The target, sensory transduction protein regX3 from Alphaproteobacteria: MIVHIVEDDRAVADALYIVLGELGYLPTVYSDGETFLAEATVSAKDIVLLDLGLPGMSGVDVAHQLNSRASAPRIIAISGKTRAGLNRHLRDLPDMPLLRKPLSMEALAEAVA

The starting design, a 69-residue minibinder: MSPMEELSEAASKFLKGEIKALPFLKKAVDLVKKEGADAEEVLERVRRIMRERGRDPKRTIGILKFFLY

The site on the target is a hydrophobic patch formed by Val12, Ala15, Leu16 and Val19 along a helix, together with Leu103 and Met105. Its rim carries the acidic Asp14, Glu22 and Glu106. The binder covers it mainly with helices 2 and 4. All structures and outcomes here are predictions from a structural model, plausible but not verified by measurement.

## Mutant 1: Leu25→His

Binder Leu25, in helix 2, only grazes target Ile18 and Met105. Histidine is predicted to destabilize the complex and is not kept. The mutant has no reliable pose, so contacts cannot explain the loss.

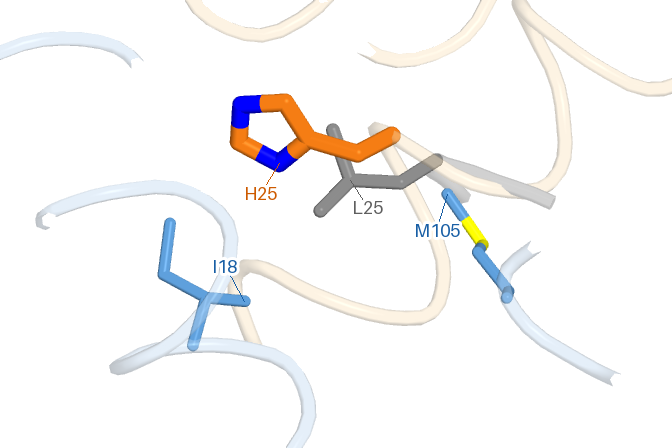
Leu25→His near target Ile18 and Met105, with the old side chain gray, the new one orange and target residues blue. Each close-up shows one of several predicted models, with close polar atoms joined by dashes; some don't hold up in repeat predictions, and the text doesn't count them.

## Mutant 2: Lys58→Glu

Binder Lys58, in helix 4, makes no lasting contact with the target. Reversing its charge leaves predicted stability about unchanged, and lysine stays. Glutamate also finds no partner, which probably explains the indifference.

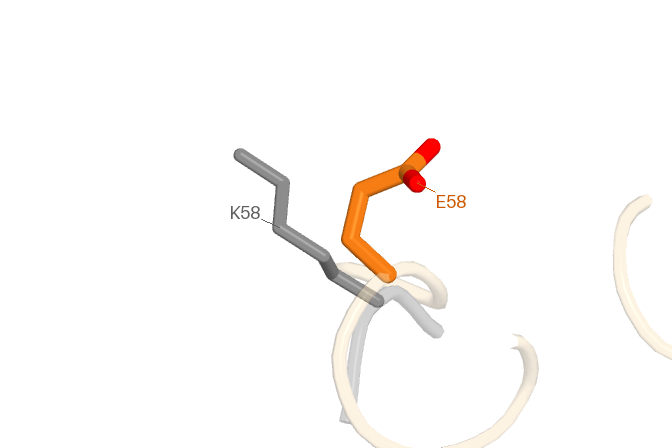
Lys58→Glu, with no target residue close enough to draw.

## Mutant 3: Ile63→His

In helix 4, binder Ile63 rests against target Asp14 and Ala15. The substitution is predicted to stabilize the complex and becomes the running best. Histidine keeps both contacts and adds a hydrogen bond to target Asp14, a plausible benefit in this background.

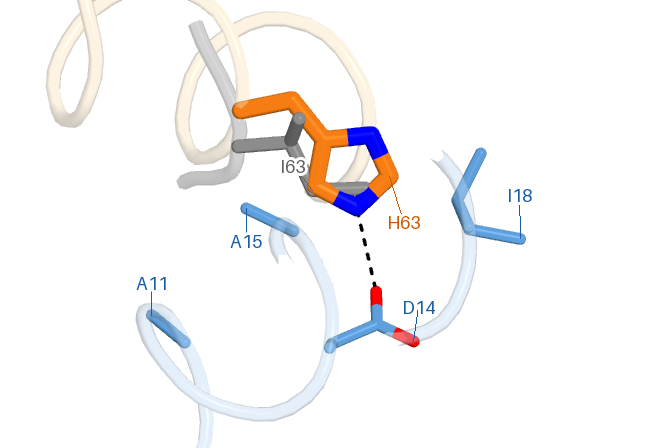
Ile63→His beside target Asp14 and Ala15.

## Mutant 4: Leu22→Met

Binder Leu22, in helix 2, touches target Val19, Glu22 and Leu23, and its backbone hydrogen-bonds to that glutamate. Methionine is predicted to stabilize the complex and is carried forward. It preserves these interactions and reaches target Met105, as binder Leu25 now does too. The longer, flexible side chain probably fits the hydrophobic surface more fully.

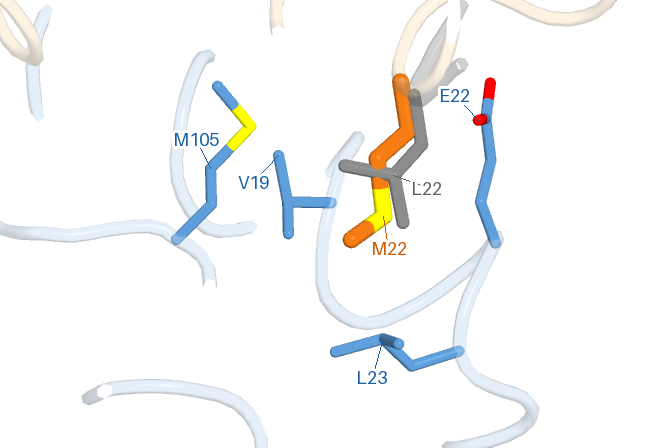
Leu22→Met among target Val19, Glu22, Leu23 and Met105.

## Mutant 5: Arg59→Lys/Phe67→Tyr

In helix 4, binder Arg59 forms a salt bridge with target Asp14 and touches Ile18, while binder Phe67 lies against target Ala15, Val19, Leu103 and Met105. The pair is predicted to destabilize the complex greatly and is dropped. No dependable pose emerges. A shortened cation or a buried hydroxyl could be responsible, but the two are not separated.

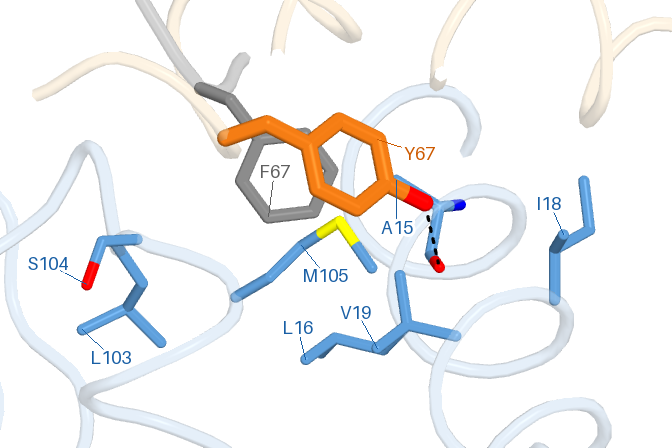
Phe67→Tyr facing target Ala15, Val19, Leu103 and Met105.

## Mutant 6: Phe67→Trp

Binder Phe67, against target Ala15, Val19, Leu103 and Met105, now changes alone. Tryptophan is predicted to stabilize the complex and joins the running best. It adds target Ser104 to those contacts, although binder Lys26 and Val29 lose touch with target Met105. The larger ring likely covers more of the patch.

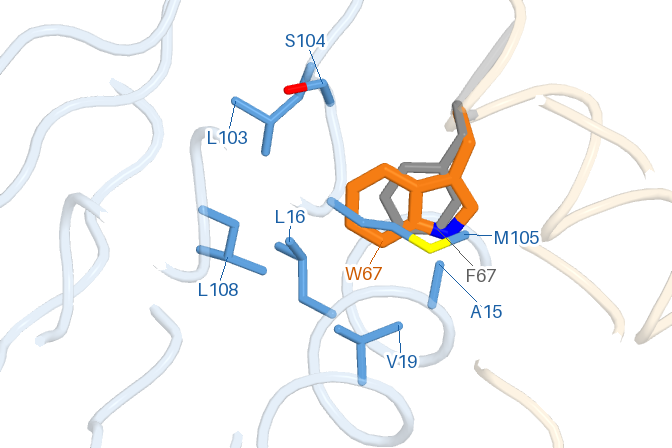
Phe67→Trp with target Ala15, Val19, Leu103, Ser104 and Met105.

## Mutant 7: Phe66→Tyr/Trp67→Tyr

Binder Phe66, in helix 4, sits on target Val12, Ala15, Leu16 and Leu103, and its neighbor Trp67 spans target Ala15, Val19 and Leu103 through Met105. Two tyrosines are predicted to destabilize the complex severely, so neither stays. The binder cannot be placed with confidence, perhaps because hydroxyl groups are costly to bury on this nonpolar surface.

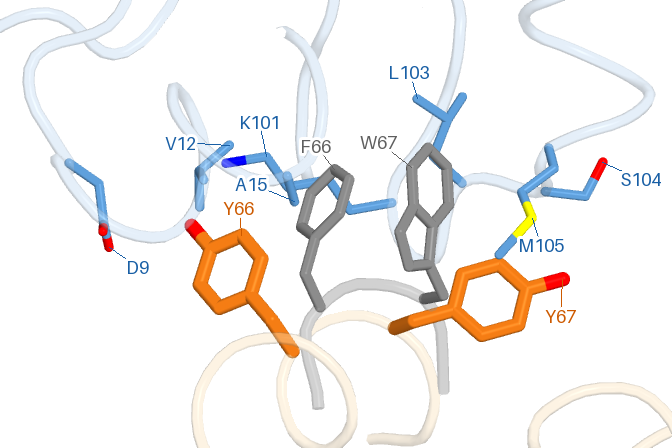
Phe66→Tyr/Trp67→Tyr laid onto the earlier design's pose, near target Val12, Ala15, Leu103 and Met105.

## Mutant 8: Lys20→Arg/Phe66→Tyr

Binder Lys20, in a loop, leans on target Glu22, and binder Phe66 meets target Val12, Ala15, Leu16 and Leu103. This mutant is predicted to destabilize the complex greatly and is discarded. Its pose is uncertain. Tyrosine, shared with the previous mutant, is a suspect, though arginine may contribute.

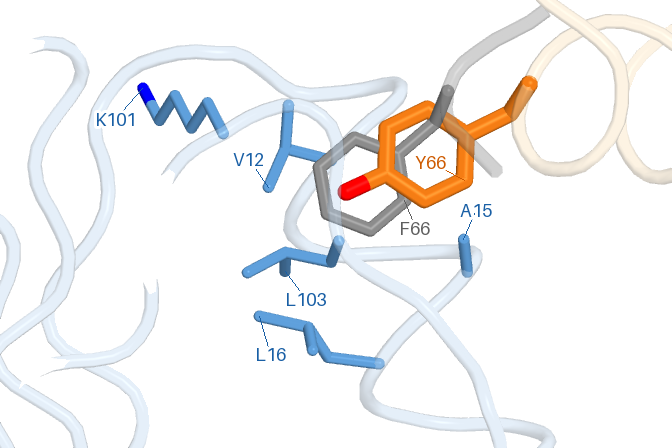
Phe66→Tyr beside target Val12, Ala15, Leu16 and Leu103.

## Mutant 9: Arg59→Leu

Binder Arg59 pairs its positive charge with target Asp14. Leucine is predicted to destabilize the complex sharply, and arginine is retained. The shorter, neutral side chain scarcely reaches the aspartate, suggesting that the salt bridge is an important anchor.

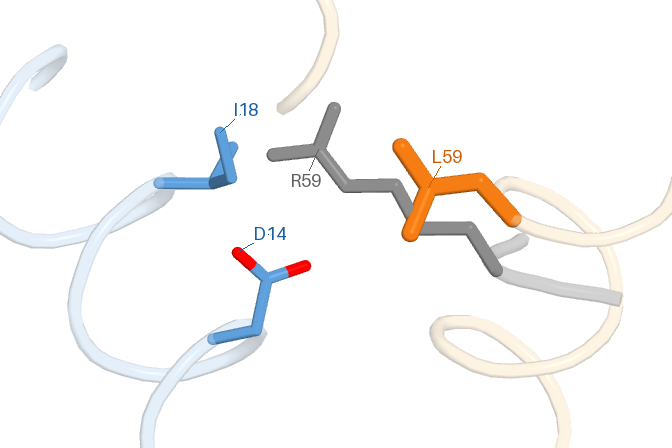
Arg59→Leu near target Asp14 and Ile18.

## Mutant 10: Ala21→Arg/Trp67→Phe

Binder Ala21, in helix 2, makes a backbone hydrogen bond to target Glu22, while binder Trp67 covers target Ala15, Val19 and Leu103 through Met105. Together the substitutions are predicted to destabilize the complex greatly and are rejected. No trustworthy pose results. Phenylalanine supported an interface earlier, so the bulky arginine may add to the cost of losing tryptophan.

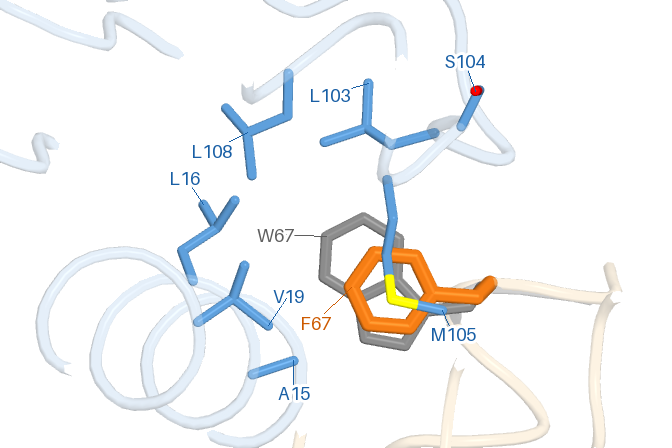
Trp67→Phe opposite target Ala15, Val19, Leu103 and Met105.

## Mutant 11: Phe66→Tyr

Binder Phe66, on target Val12, Ala15, Leu16 and Leu103, gains only a hydroxyl. That alone is predicted to destabilize the complex severely, and the running best stands. Again there is no reliable pose. The hydroxyl probably crowds the site or is buried without a partner, and could account for much of the loss in mutants 7 and 8.

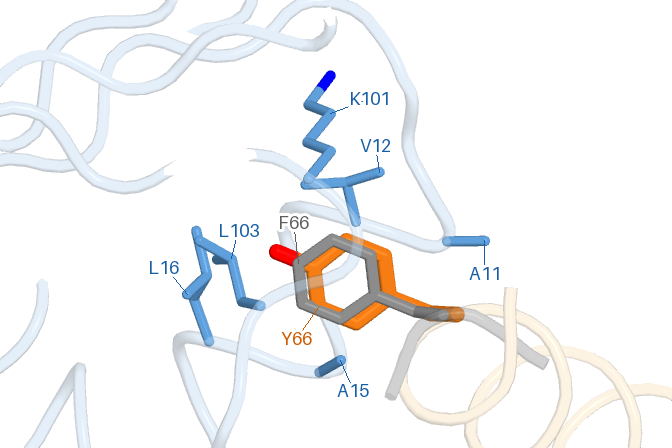
Phe66→Tyr among target Ala11, Val12, Ala15, Leu16 and Leu103.

## Mutant 12: Glu6→Gln/His63→Ile

Binder Glu6, in helix 1, has no persistent target contact. Binder His63 touches target Asp14, Ala15 and Ile18, hydrogen-bonding to the aspartate. The pair is predicted to stabilize the complex and becomes the running best.

The restored isoleucine keeps the packing without the hydrogen bond. Binder Ala21, Lys26 and Arg59 gain packing against target Ile18, Met105 and Asp14, respectively, while binder Met22 leaves target Met105. Since histidine was favored earlier, the contacts offer no clear explanation, and neither substitution can be credited alone.

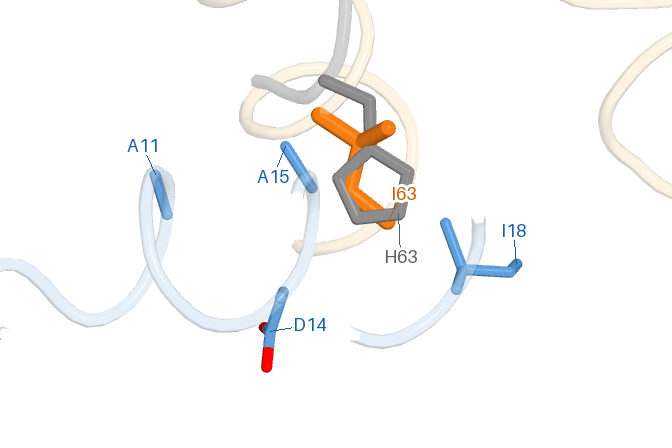
His63→Ile beside target Asp14, Ala15 and Ile18.

## Mutant 13: Lys20→Arg/Met22→Gln

Binder Lys20 and Met22 both touch target Glu22, and the methionine also meets target Val19 and Leu23. The mutant is predicted to destabilize the complex greatly and is set aside. Both new residues still contact the glutamate, but glutamine gives up the two hydrophobic partners. Helix 2 also loses packing on target Ile18 and Met105. These losses likely outweigh a new salt bridge from binder Lys26 to target Glu106.

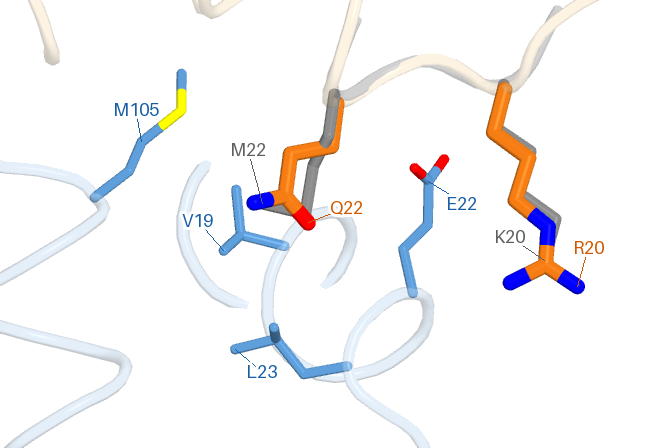
Lys20→Arg/Met22→Gln near target Val19, Glu22 and Leu23.

## Mutant 14: Lys26→Arg

Binder Lys26, in helix 2, lies along target Met105. Arginine is predicted to leave the complex about as stable as before and is not adopted. It keeps that contact and adds a salt bridge to target Glu106, which may be too exposed to water to contribute much.

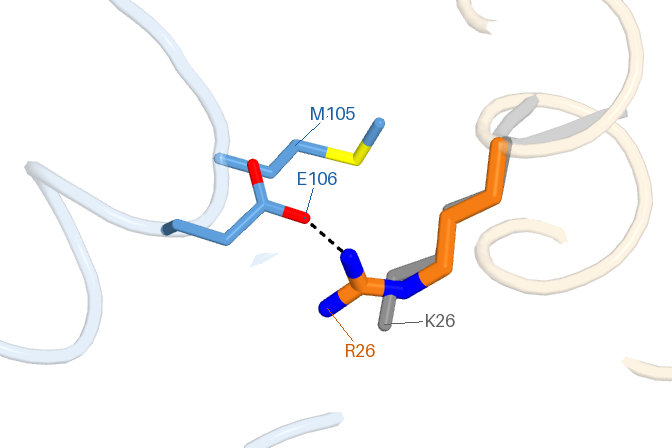
Lys26→Arg with target Met105 and Glu106.

## Mutant 15: Ile63→Tyr/Trp67→Ser

Binder Ile63 contacts target Asp14, Ala15 and Ile18, and binder Trp67 reaches target Ala15, Val19, Leu103 through Met105, and Leu108. Replacing both is predicted to destabilize the complex severely, so both remain. The mutant finds no convincing pose. Serine probably leaves the hydrophobic patch uncovered, although tyrosine may also fit poorly.

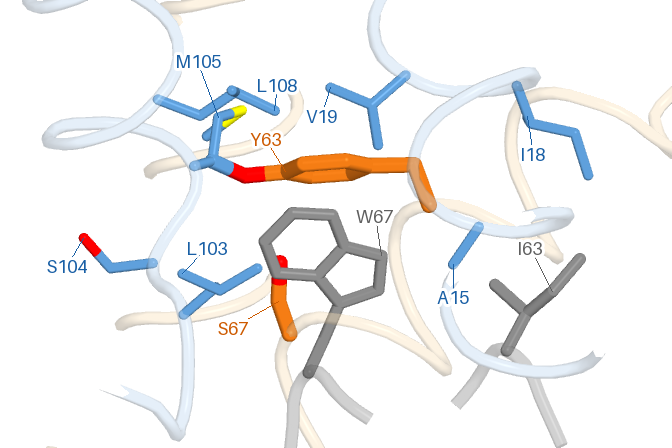
Ile63→Tyr/Trp67→Ser facing target Ala15, Ile18, Val19 and Met105.

## Mutant 16: Ala21→Val/Pro23→Ile

In helix 2, binder Ala21 touches target Ile18 and hydrogen-bonds through its backbone to target Glu22, which binder Pro23 just brushes. The pair is predicted to destabilize the complex greatly and is dropped. Valine contacts both target residues but loses the hydrogen bond, and isoleucine makes no steady contact. Binder Met22 regains target Met105, yet the branched side chains may distort the start of the helix.

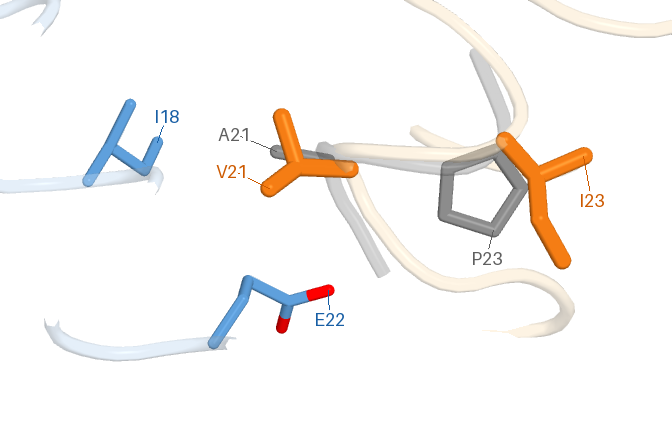
Ala21→Val/Pro23→Ile near target Ile18 and Glu22.

## Mutant 17: Lys20→Arg/Met22→Tyr

Binder Lys20 rests on target Glu22, and binder Met22 on target Val19, Glu22 and Leu23. These substitutions are predicted to destabilize the complex sharply and are not kept. Arginine forms a salt bridge with the glutamate, but tyrosine misses target Leu23, binder Ala21 loses its hydrogen bond, and binder Arg59 nears the like-charged target Arg10. The rigid ring may shift the binder, though its effect is not isolated.

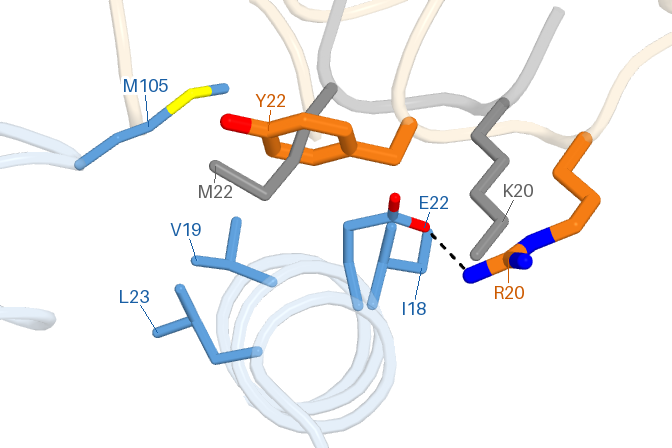
Lys20→Arg/Met22→Tyr beside target Val19, Glu22 and Leu23.

## Mutant 18: Gly62→Ile

Binder Gly62, in helix 4, is just within reach of target Ala11. Isoleucine is predicted to destabilize the complex greatly, and glycine stays. The new side chain presses on that alanine, while helix 2 loses packing on target Ile18 and Met105 and brings its Lys26 and Asp30 near target Glu106. The added bulk probably tilts the binder.

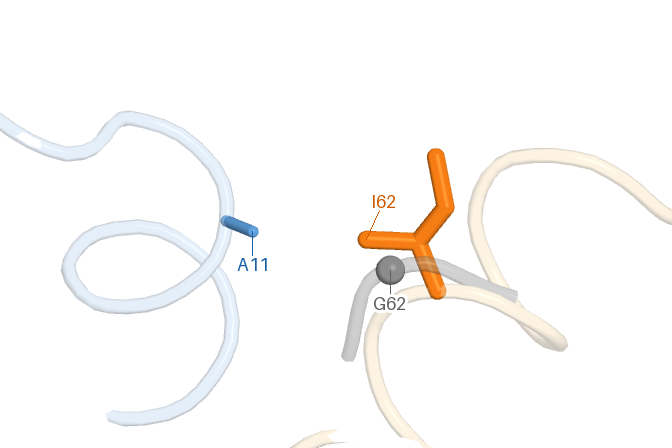
Gly62→Ile opposite target Ala11.

## Mutant 19: Leu25→His/Phe66→Ala

Binder Leu25 now contacts target Met105, and binder Phe66 still sits on target Val12, Ala15, Leu16 and Leu103. The combination is predicted to stabilize the complex and becomes the running best.

Histidine only skims target Ile18 and Met105, while alanine meets target Ala11 and Val12. Binder Lys26 gains a salt bridge to target Glu106, and binder Lys33 a hydrogen bond to the backbone of target Leu103. Against that, binder Asp30 nears target Glu106, and binder Ala21, Met22 and Arg59 lose some packing. Removing the ring may let the binder settle differently. Histidine alone was unfavorable in the starting design, but alanine is never tried alone, so the gain belongs to the pair.

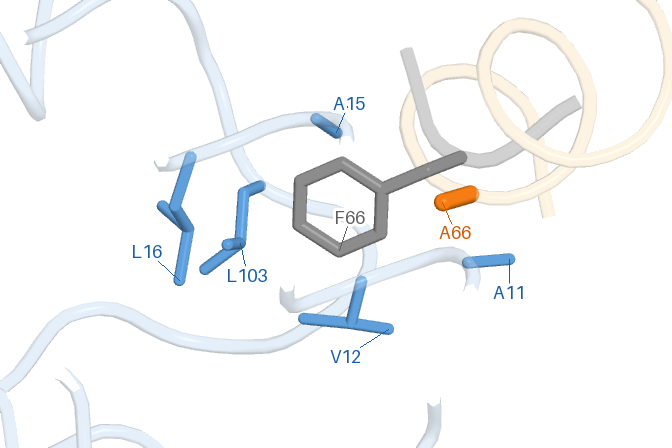
Phe66→Ala among target Ala11, Val12, Ala15, Leu16 and Leu103.

## The final design

Mutant 19 is the overall best: MSPMEQLSEAASKFLKGEIKAMPFHKKAVDLVKKEGADAEEVLERVRRIMRERGRDPKRTIGILKAWLY

It carries Glu6→Gln/Leu22→Met/Leu25→His/Phe66→Ala/Phe67→Trp, which together are predicted to stabilize the complex greatly relative to the start.

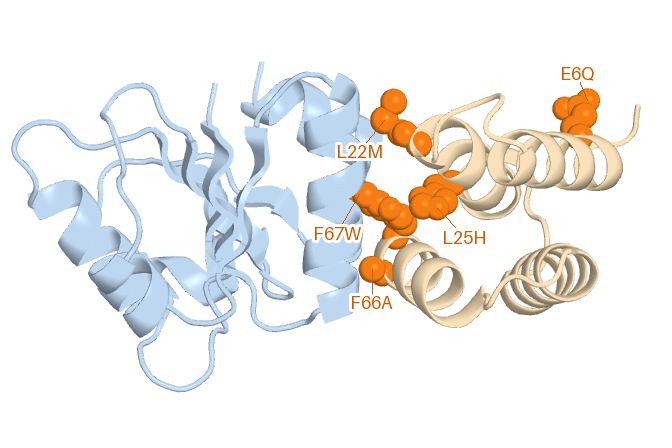
The final complex, with the target pale blue, the binder pale orange and side chains that differ from the start as orange spheres.

## What the target wants

The predictions favor hydrophobic cover over target Ala15, Val19, Leu103 and Met105, supplied by tryptophan at binder position 67 and flexible methionine at 22. They also favor polar anchors on the acidic rim: a salt bridge from binder Arg59 to target Asp14, and backbone hydrogen bonds from binder positions 21 and 22 to target Glu22. Binder position 63 accommodates isoleucine or histidine, and 26 lysine or arginine. Position 66 works as phenylalanine, or better as alanine when paired with binder His25.

On the binder, the predictions argue against tyrosine at 66, a bulky isoleucine at 62 and a neutral leucine at 59. Glutamine or tyrosine at 22, larger residues at 21, and tyrosine or serine at 67 also fare badly, though only tested alongside other substitutions. Extra salt bridges do not appear to compensate for lost hydrophobic packing.